Designing a minibinder against a YfiR family protein

The binder covers a largely helical surface of a YfiR family protein from a Burkholderiaceae bacterium, where phenylalanines and leucines lie among polar and positively charged side chains. All structures and binding changes here are computed by a model that assesses predicted interfaces, not measured.

Target sequence: MTKQALTRMLRRALVAVWLMPCLAAAQSVQENTLKAAFVYNFALFTEWPKKTSNAADSLTICFHADSDMRDVLGALDGKPVRNMVLKTRVLGALEQEVVNCNVLFIDRRDRHHWHAIRKKLAGTGVLTVTDDEDIGRGGAMIALSLSGSKMVFDIDQSAARQAGLVLSSKLLRLARTVR

Starting binder, 69 residues: MKTLRELVEEFRELAEEMRARGGDYSAPMFFLYMAELALEEGREDEETVELFRESLEDIEEAVRRARRR

Backbone model:
Amino acid sequence: MTKQALTRMLRRALVAVWLMPCLAAAQSVQENTLKAAFVYNFALFTEWPKKTSNAADSLTICFHADSDMRDVLGALDGKPVRNMVLKTRVLGALEQEVVNCNVLFIDRRDRHHWHAIRKKLAGTGVLTVTDDEDIGRGGAMIALSLSGSKMVFDIDQSAARQAGLVLSSKLLRLARTVR
Amino acid sequence: MKTLRELVEEFRELAEEMRARGGDYSAPMFFLYMAELALEEGREDEETVELFRESLEDIEEAVRRARRR
């Protein structure tokens, strides 16, 4: 093999390596946009009969500032949800106002805090949604995941009912599993 | 009675129409995704297809109500 042939092979390999990150980033944006659409519909098909929102015409989705979903969830702000308006709220690291959320989205960046968050939310009627497998096993009410290339979700209906939430039968029928 | 394949196309058309008008297309997009998944998995039992028929009707009614306001 000549020096020129080896140099061409190295340059082609280097170009291929640089192109791979761009493809992954494009897939992640599409995946996160799809996840946000799911989160919106989880809110649309959930009712909070025990939470007092009579004075407010809004339904609040909360997520932490460092969430990978921050931008796509933030883009939901102002959308109609039944007879209410969806509001988004970015939570700071020391934020204790999670009980004021209707929906709390939690991802892998909160994995080590999940059990403490879950204890704070006990009995408060907050719908917990995650895209992290460990948080889902750890008792989040709805867990998004990929099965192959397809977005699916699992529901812990027992946990949702204990929190006083009512999940639509349509949502339950579309879940991969319901426990 | 509409088939699951027909329902997929109706959800797609509804989502595209609502997107083109600058409206909120999140619900029809969600049901389009779920109906396509059911179709690919061969889940075409009557209970599953009826769920999608009812969901399409609910969205269309919500759109009609929003337009009357």

Each candidate is made from, and compared with, the best design so far, called the working design. Target residues are labelled as such; all others belong to the binder.

1. F30, in binder helix 2, rests against target F38, N41, F153 and L174. How does F30M affect binding? Prediction: favourably, binding improves. Methionine keeps only target F38 and N41, M34 loses target F153, and S55 gains target K170. A flexible side chain may fit more easily, though the contacts do not clearly explain the gain. F30M is carried forward.

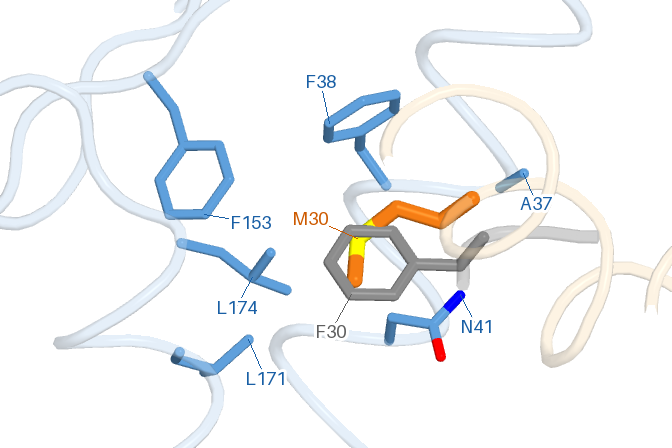
F30M near target F38, N41 and F153, with the old side chain gray, the new one orange and target residues blue. In every panel, a dashed line is a polar contact in that particular model; the text counts only contacts that most of the models share.

2. Y33 lies against target L34, F38 and M151, hydrogen bonding to the last one's backbone, while S55 touches target K170. Is the Y33D, S55H candidate a stronger or weaker binder? Prediction: much weaker. The model cannot place it reliably. Replacing a ring with a short carboxylate probably suits these nonpolar neighbours poorly, but S55H may also contribute.

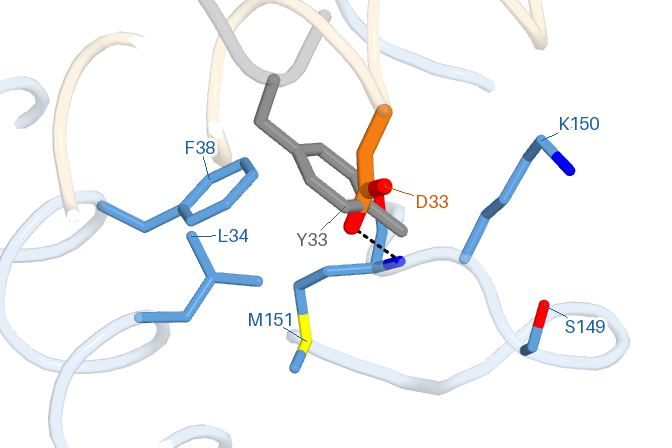
Y33D beside target L34, F38 and M151.

3. M30 contacts target F38 and N41, and E40 forms a salt bridge with target K150. Where does the M30A, E40A candidate stand? Prediction: far behind the working design. Its position on the target is uncertain. Alanine is probably too short to replace methionine's packing and cannot form a salt bridge; either loss could matter.

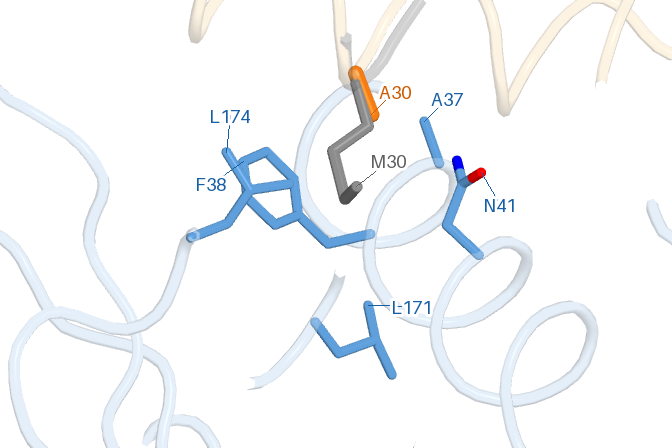
M30A overlaid on the earlier design's pose, near target F38 and N41.

4. D24, in a loop, touches target K79, while E41 in helix 2 has no lasting target contact. Do D24N and E41D make the binder stick better? Prediction: yes, binding improves. N24 keeps target K79 and adds packing and a hydrogen bond with target Y40. D41 takes over from E40 in pairing with target K150, and M29 loses target L34. Either new polar contact could explain the gain. Both mutations join the working design.

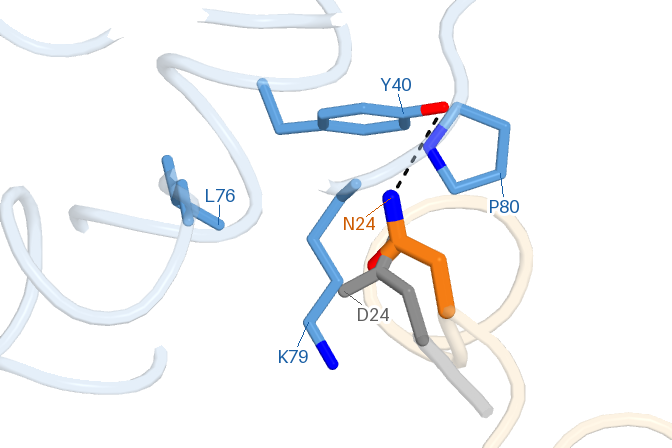
D24N among target Y40, K79 and P80.

5. M30 still sits against target F38 and N41. What effect does the reversal M30F have? Prediction: unfavourable, binding suffers. The ring regains target F153 and L174, but N24 stops packing against target Y40, and backbone hydrogen bonds from A27 to target N41 and E47 to target R173 disappear. The bulkier ring may shift the binder at a cost that outweighs the contacts recovered here and elsewhere.

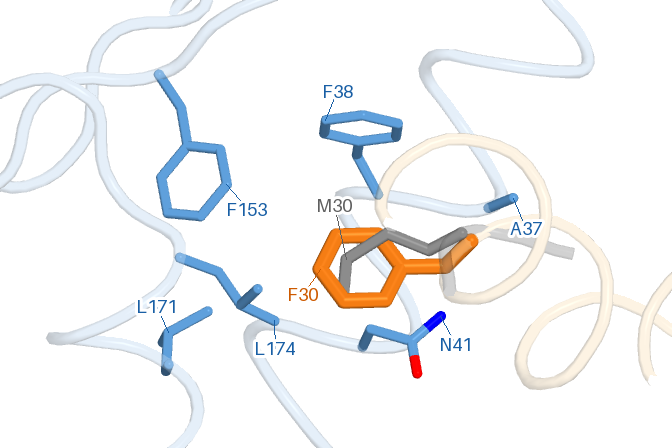
M30F with target F38, N41, F153 and L174.

6. F31, in helix 2, presses against target F45 and L174. Is the F31L candidate stronger or weaker than the working design? Prediction: weaker. Leucine loses target F45 and only grazes target L174. Being hydrophobic seems insufficient here without the ring's reach and broad face.

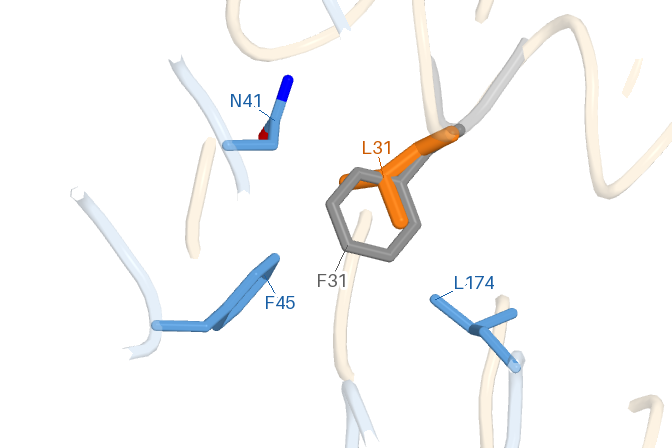
F31L beside target F45 and L174.

7. M30 meets target F38 and N41, while Y33 contacts target L34, F38 and M151, including a hydrogen bond to the target backbone. Where do M30L and Y33F leave the binder? Prediction: far behind the working design. No dependable bound arrangement emerges. Phenylalanine lacks tyrosine's hydrogen-bonding hydroxyl, and branched leucine may fit less well than methionine, but the two effects cannot be separated.

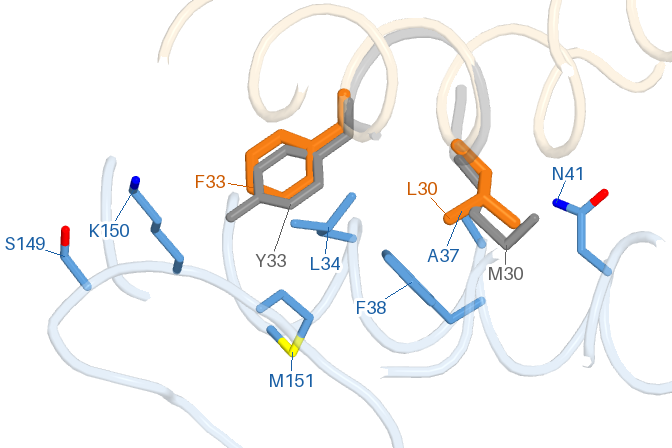
Y33F and M30L overlaid on the earlier design's pose, near target L34, F38, N41 and M151.

8. In helix 3, L51 lies against target K170, R173 and L174, and E54 just brushes the first two. Do L51P and E54V help the binder stick? Prediction: no, binding is much worse. The model is unsure how this candidate sits. Proline lacks the backbone NH that a helix relies on and may distort helix 3; valine, also a poor helix former, could add to the damage.

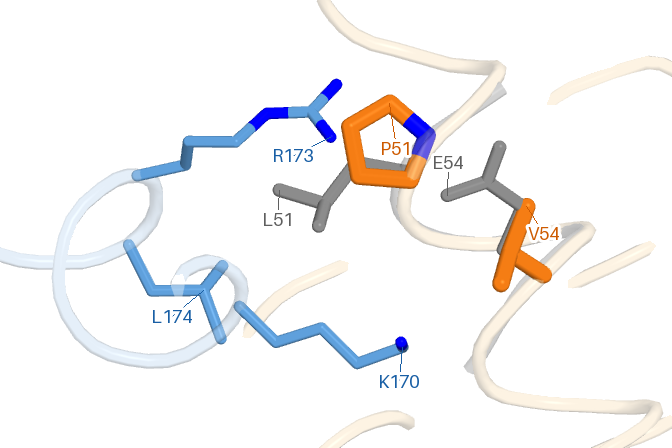
L51P and E54V overlaid on the earlier design's pose, beside target K170, R173 and L174.

9. F31 contacts target F45 and L174, and L37 leans on target K150. How would you characterise the effect of F31I with L37I? Prediction: unfavourable, binding suffers. I37 keeps its contact, but I31 scarcely reaches either partner. M29 and M30 gain contacts while N24 and E47 lose some. Removing the ring is the likelier cause, given F31L, though L37I is not tested alone.

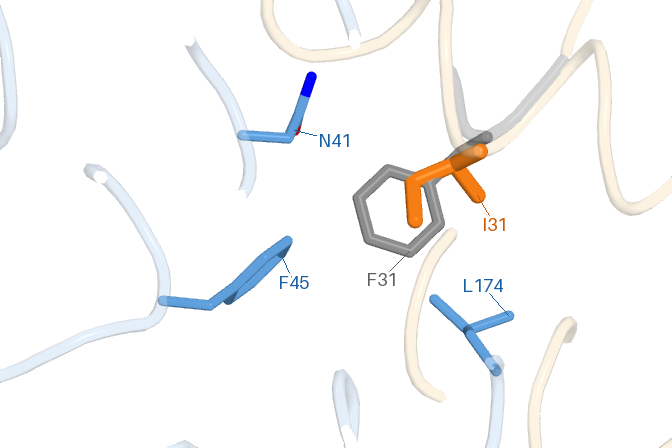
F31I with target N41, F45 and L174.

10. F52, in helix 3, rests on target L174. Does F52E give a stronger or weaker binder? Prediction: much weaker. Glutamate hardly meets that leucine, and hydrogen bonds from N24 to target Y40 and E47 to target R173 are lost. A charge in this nonpolar setting is probably costly and may disturb the binder's own packing.

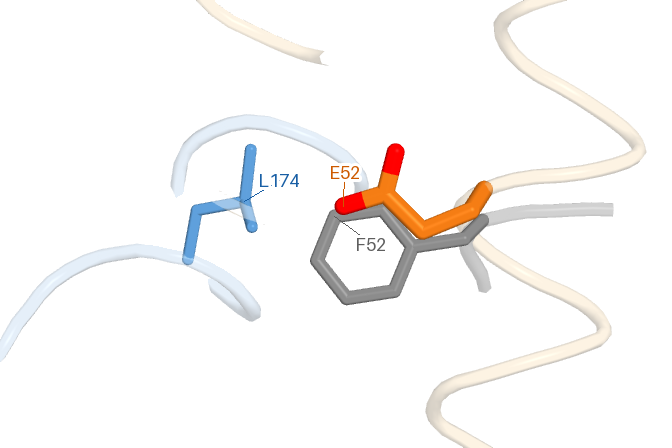
F52E next to target L174.

11. L37, in helix 2, lies along target K150. Where does the L37M candidate stand? Prediction: about level with the working design. Methionine makes the same contact, suggesting that either side chain can cover the lysine's hydrocarbon stem. The mutation is not kept.

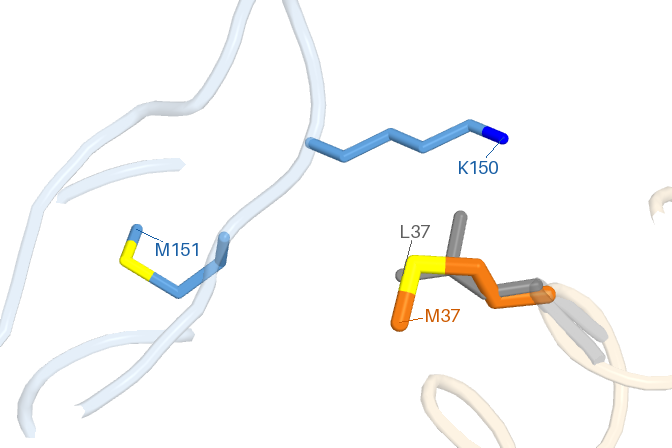
L37M beside target K150 and M151.

12. S26, early in helix 2, touches target A37 and Y40 and makes a backbone hydrogen bond to target N41. M30 contacts target F38 and N41. Do S26Y and M30F make the binder stick better? Prediction: yes, binding improves. Y26 keeps serine's contacts and extends to target L76 and K79, while F30 regains target F153 and L174. Y25, M29 and F31 add contacts, although A27 loses its hydrogen bond. Since M30F alone is unfavourable in candidate 5, the tyrosine's broader packing probably drives the gain, perhaps in cooperation with F30. Both mutations are carried forward.

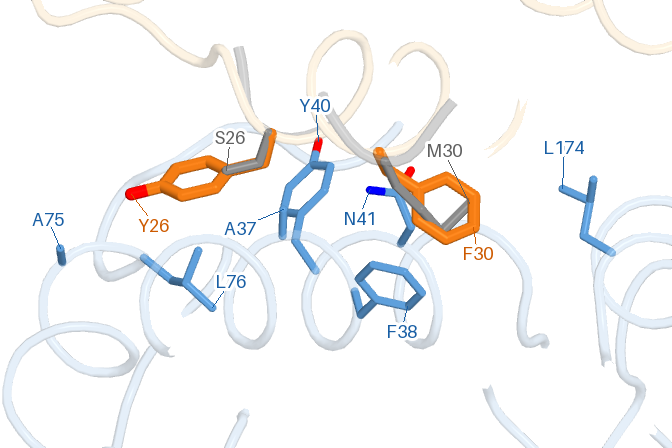
S26Y and M30F among target A37, F38, Y40, L76 and L174.

13. L37 touches target K150, and F52 touches target L174. What do L37E and F52I do to binding? Prediction: it suffers greatly. E37 keeps its contact and adds a salt bridge with target K150, but I52 has no lasting partner and F31 loses target K170. As with F52E, losing the ring may be the main cost, though L37E could share responsibility.

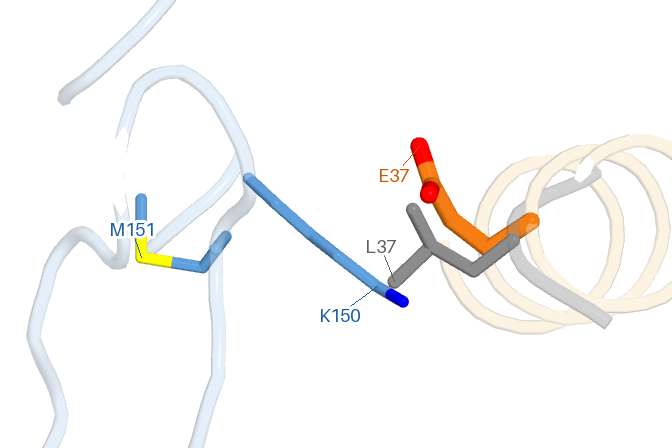
L37E near target K150 and M151.

14. E40 now only skims target K150, while L51 contacts target K170, R173 and L174. Is the E40D, L51P candidate a stronger or weaker binder? Prediction: weaker. D40 makes no consistent contact, P51 retains only target R173, and both F31 and S55 lose target K170. This again suggests that proline unsettles helix 3, although it is never tested alone.

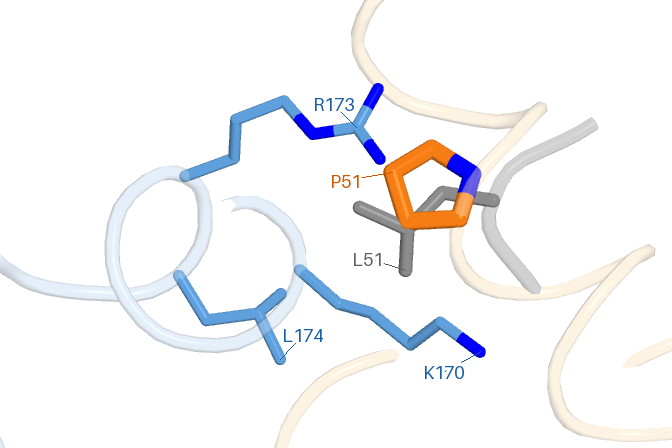
L51P with target K170, R173 and L174.

15. Y26 covers target A37, Y40, L76 and K79, and F30 covers target F38, N41, F153 and L174. Where do Y26N and F30Q place the candidate? Prediction: far behind the working design. The model finds no convincing placement. Two smaller, polar amides probably cannot replace the rings' nonpolar packing, but each mutation's share is unknown.

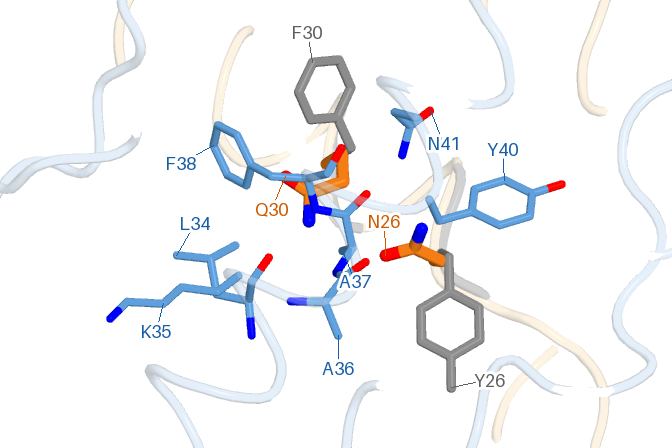
Y26N and F30Q overlaid on the earlier design's pose, near target A37, F38, Y40 and N41.

16. Y26 spans target A37, Y40, L76 and K79. Does Y26R make the binder hold on better? Prediction: no, binding is worse. Arginine keeps the first three contacts and the backbone hydrogen bond to target N41, but brings a positive charge close to target K79, making repulsion a likely cause. Elsewhere, N24 loses packing with target P80, and E40 pairs with target K150.

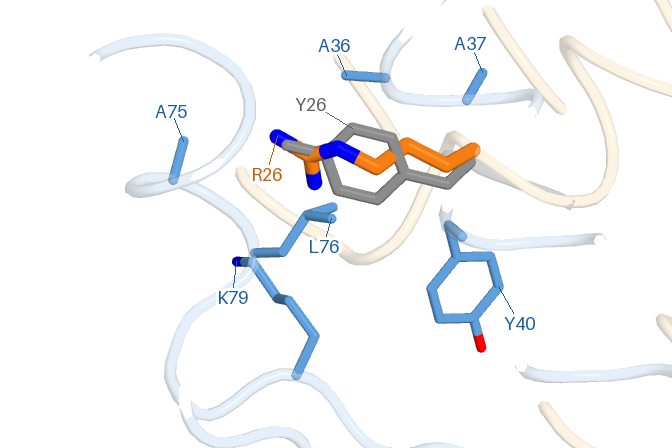
Y26R among target A37, Y40, L76 and K79.

17. A27 lightly brushes target Y40 and N41, and D41 forms a salt bridge with target K150. How do A27S and D41E affect binding? Prediction: neutral, binding is essentially unaltered. S27 hydrogen bonds to target N41, and E41 gives up its salt bridge as E40 forms one with the same lysine. The effects may be small or may cancel. Neither mutation is kept.

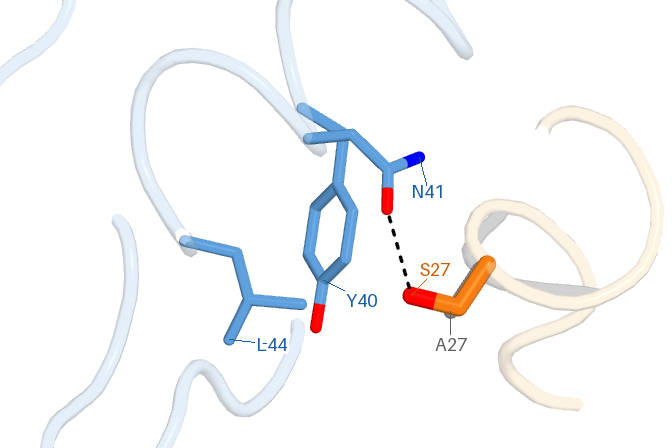
A27S beside target Y40, N41 and L44.

18. M29, in helix 2, lies across target T33, L34 and A37. Is the M29Y candidate a stronger or weaker binder? Prediction: neither, it is about on par with the working design. Tyrosine keeps target L34 and A37 but loses target T33, suggesting that this position tolerates some change in shape. M29 stays.

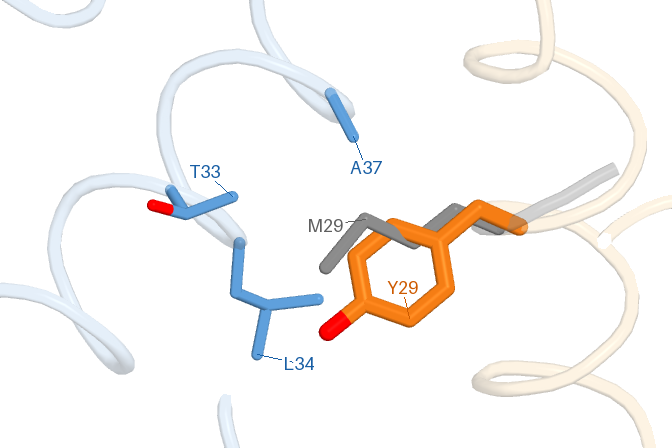
M29Y with target T33, L34 and A37.

The best design overall is candidate 12, which differs from the start by D24N, S26Y and E41D, with position 30 back at phenylalanine. It is predicted to bind far better than the starting design, and its interface is modelled with confidence.

Final sequence: MKTLRELVEEFRELAEEMRARGGNYYAPMFFLYMAELALEDGREDEETVELFRESLEDIEEAVRRARRR

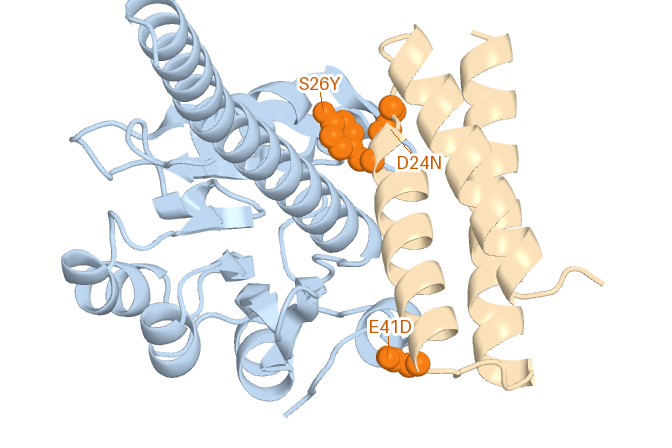
The whole final complex, with the target pale blue, the binder pale orange and side chains that differ from the start shown as orange spheres.

For this target, the predictions favour an aromatic face on binder helix 2: Y26 reaching target Y40 and L76, F31 against target F45, and Y33 beside target F38 with a hydrogen bond to the backbone of target M151. Position 30 suits a sizeable nonpolar residue, joining M34 against target F38. Methionine is predicted to beat phenylalanine there alongside S26, but is untested with Y26. On helix 3, the favoured designs keep L51 and F52 against target L174.

Around this core, the predictions favour polar partners: N24 at target Y40, and acidic D41, E47 and D58 facing target K150, R173 and K170 respectively. Positions 29 and 37 allow some freedom among bulky, largely nonpolar side chains. The predictions argue against removing the rings at 31 or 52 and against a positive charge near target K79. On evidence from paired mutations only, they also discourage proline at 51, replacing Y33, and small or polar side chains at 30.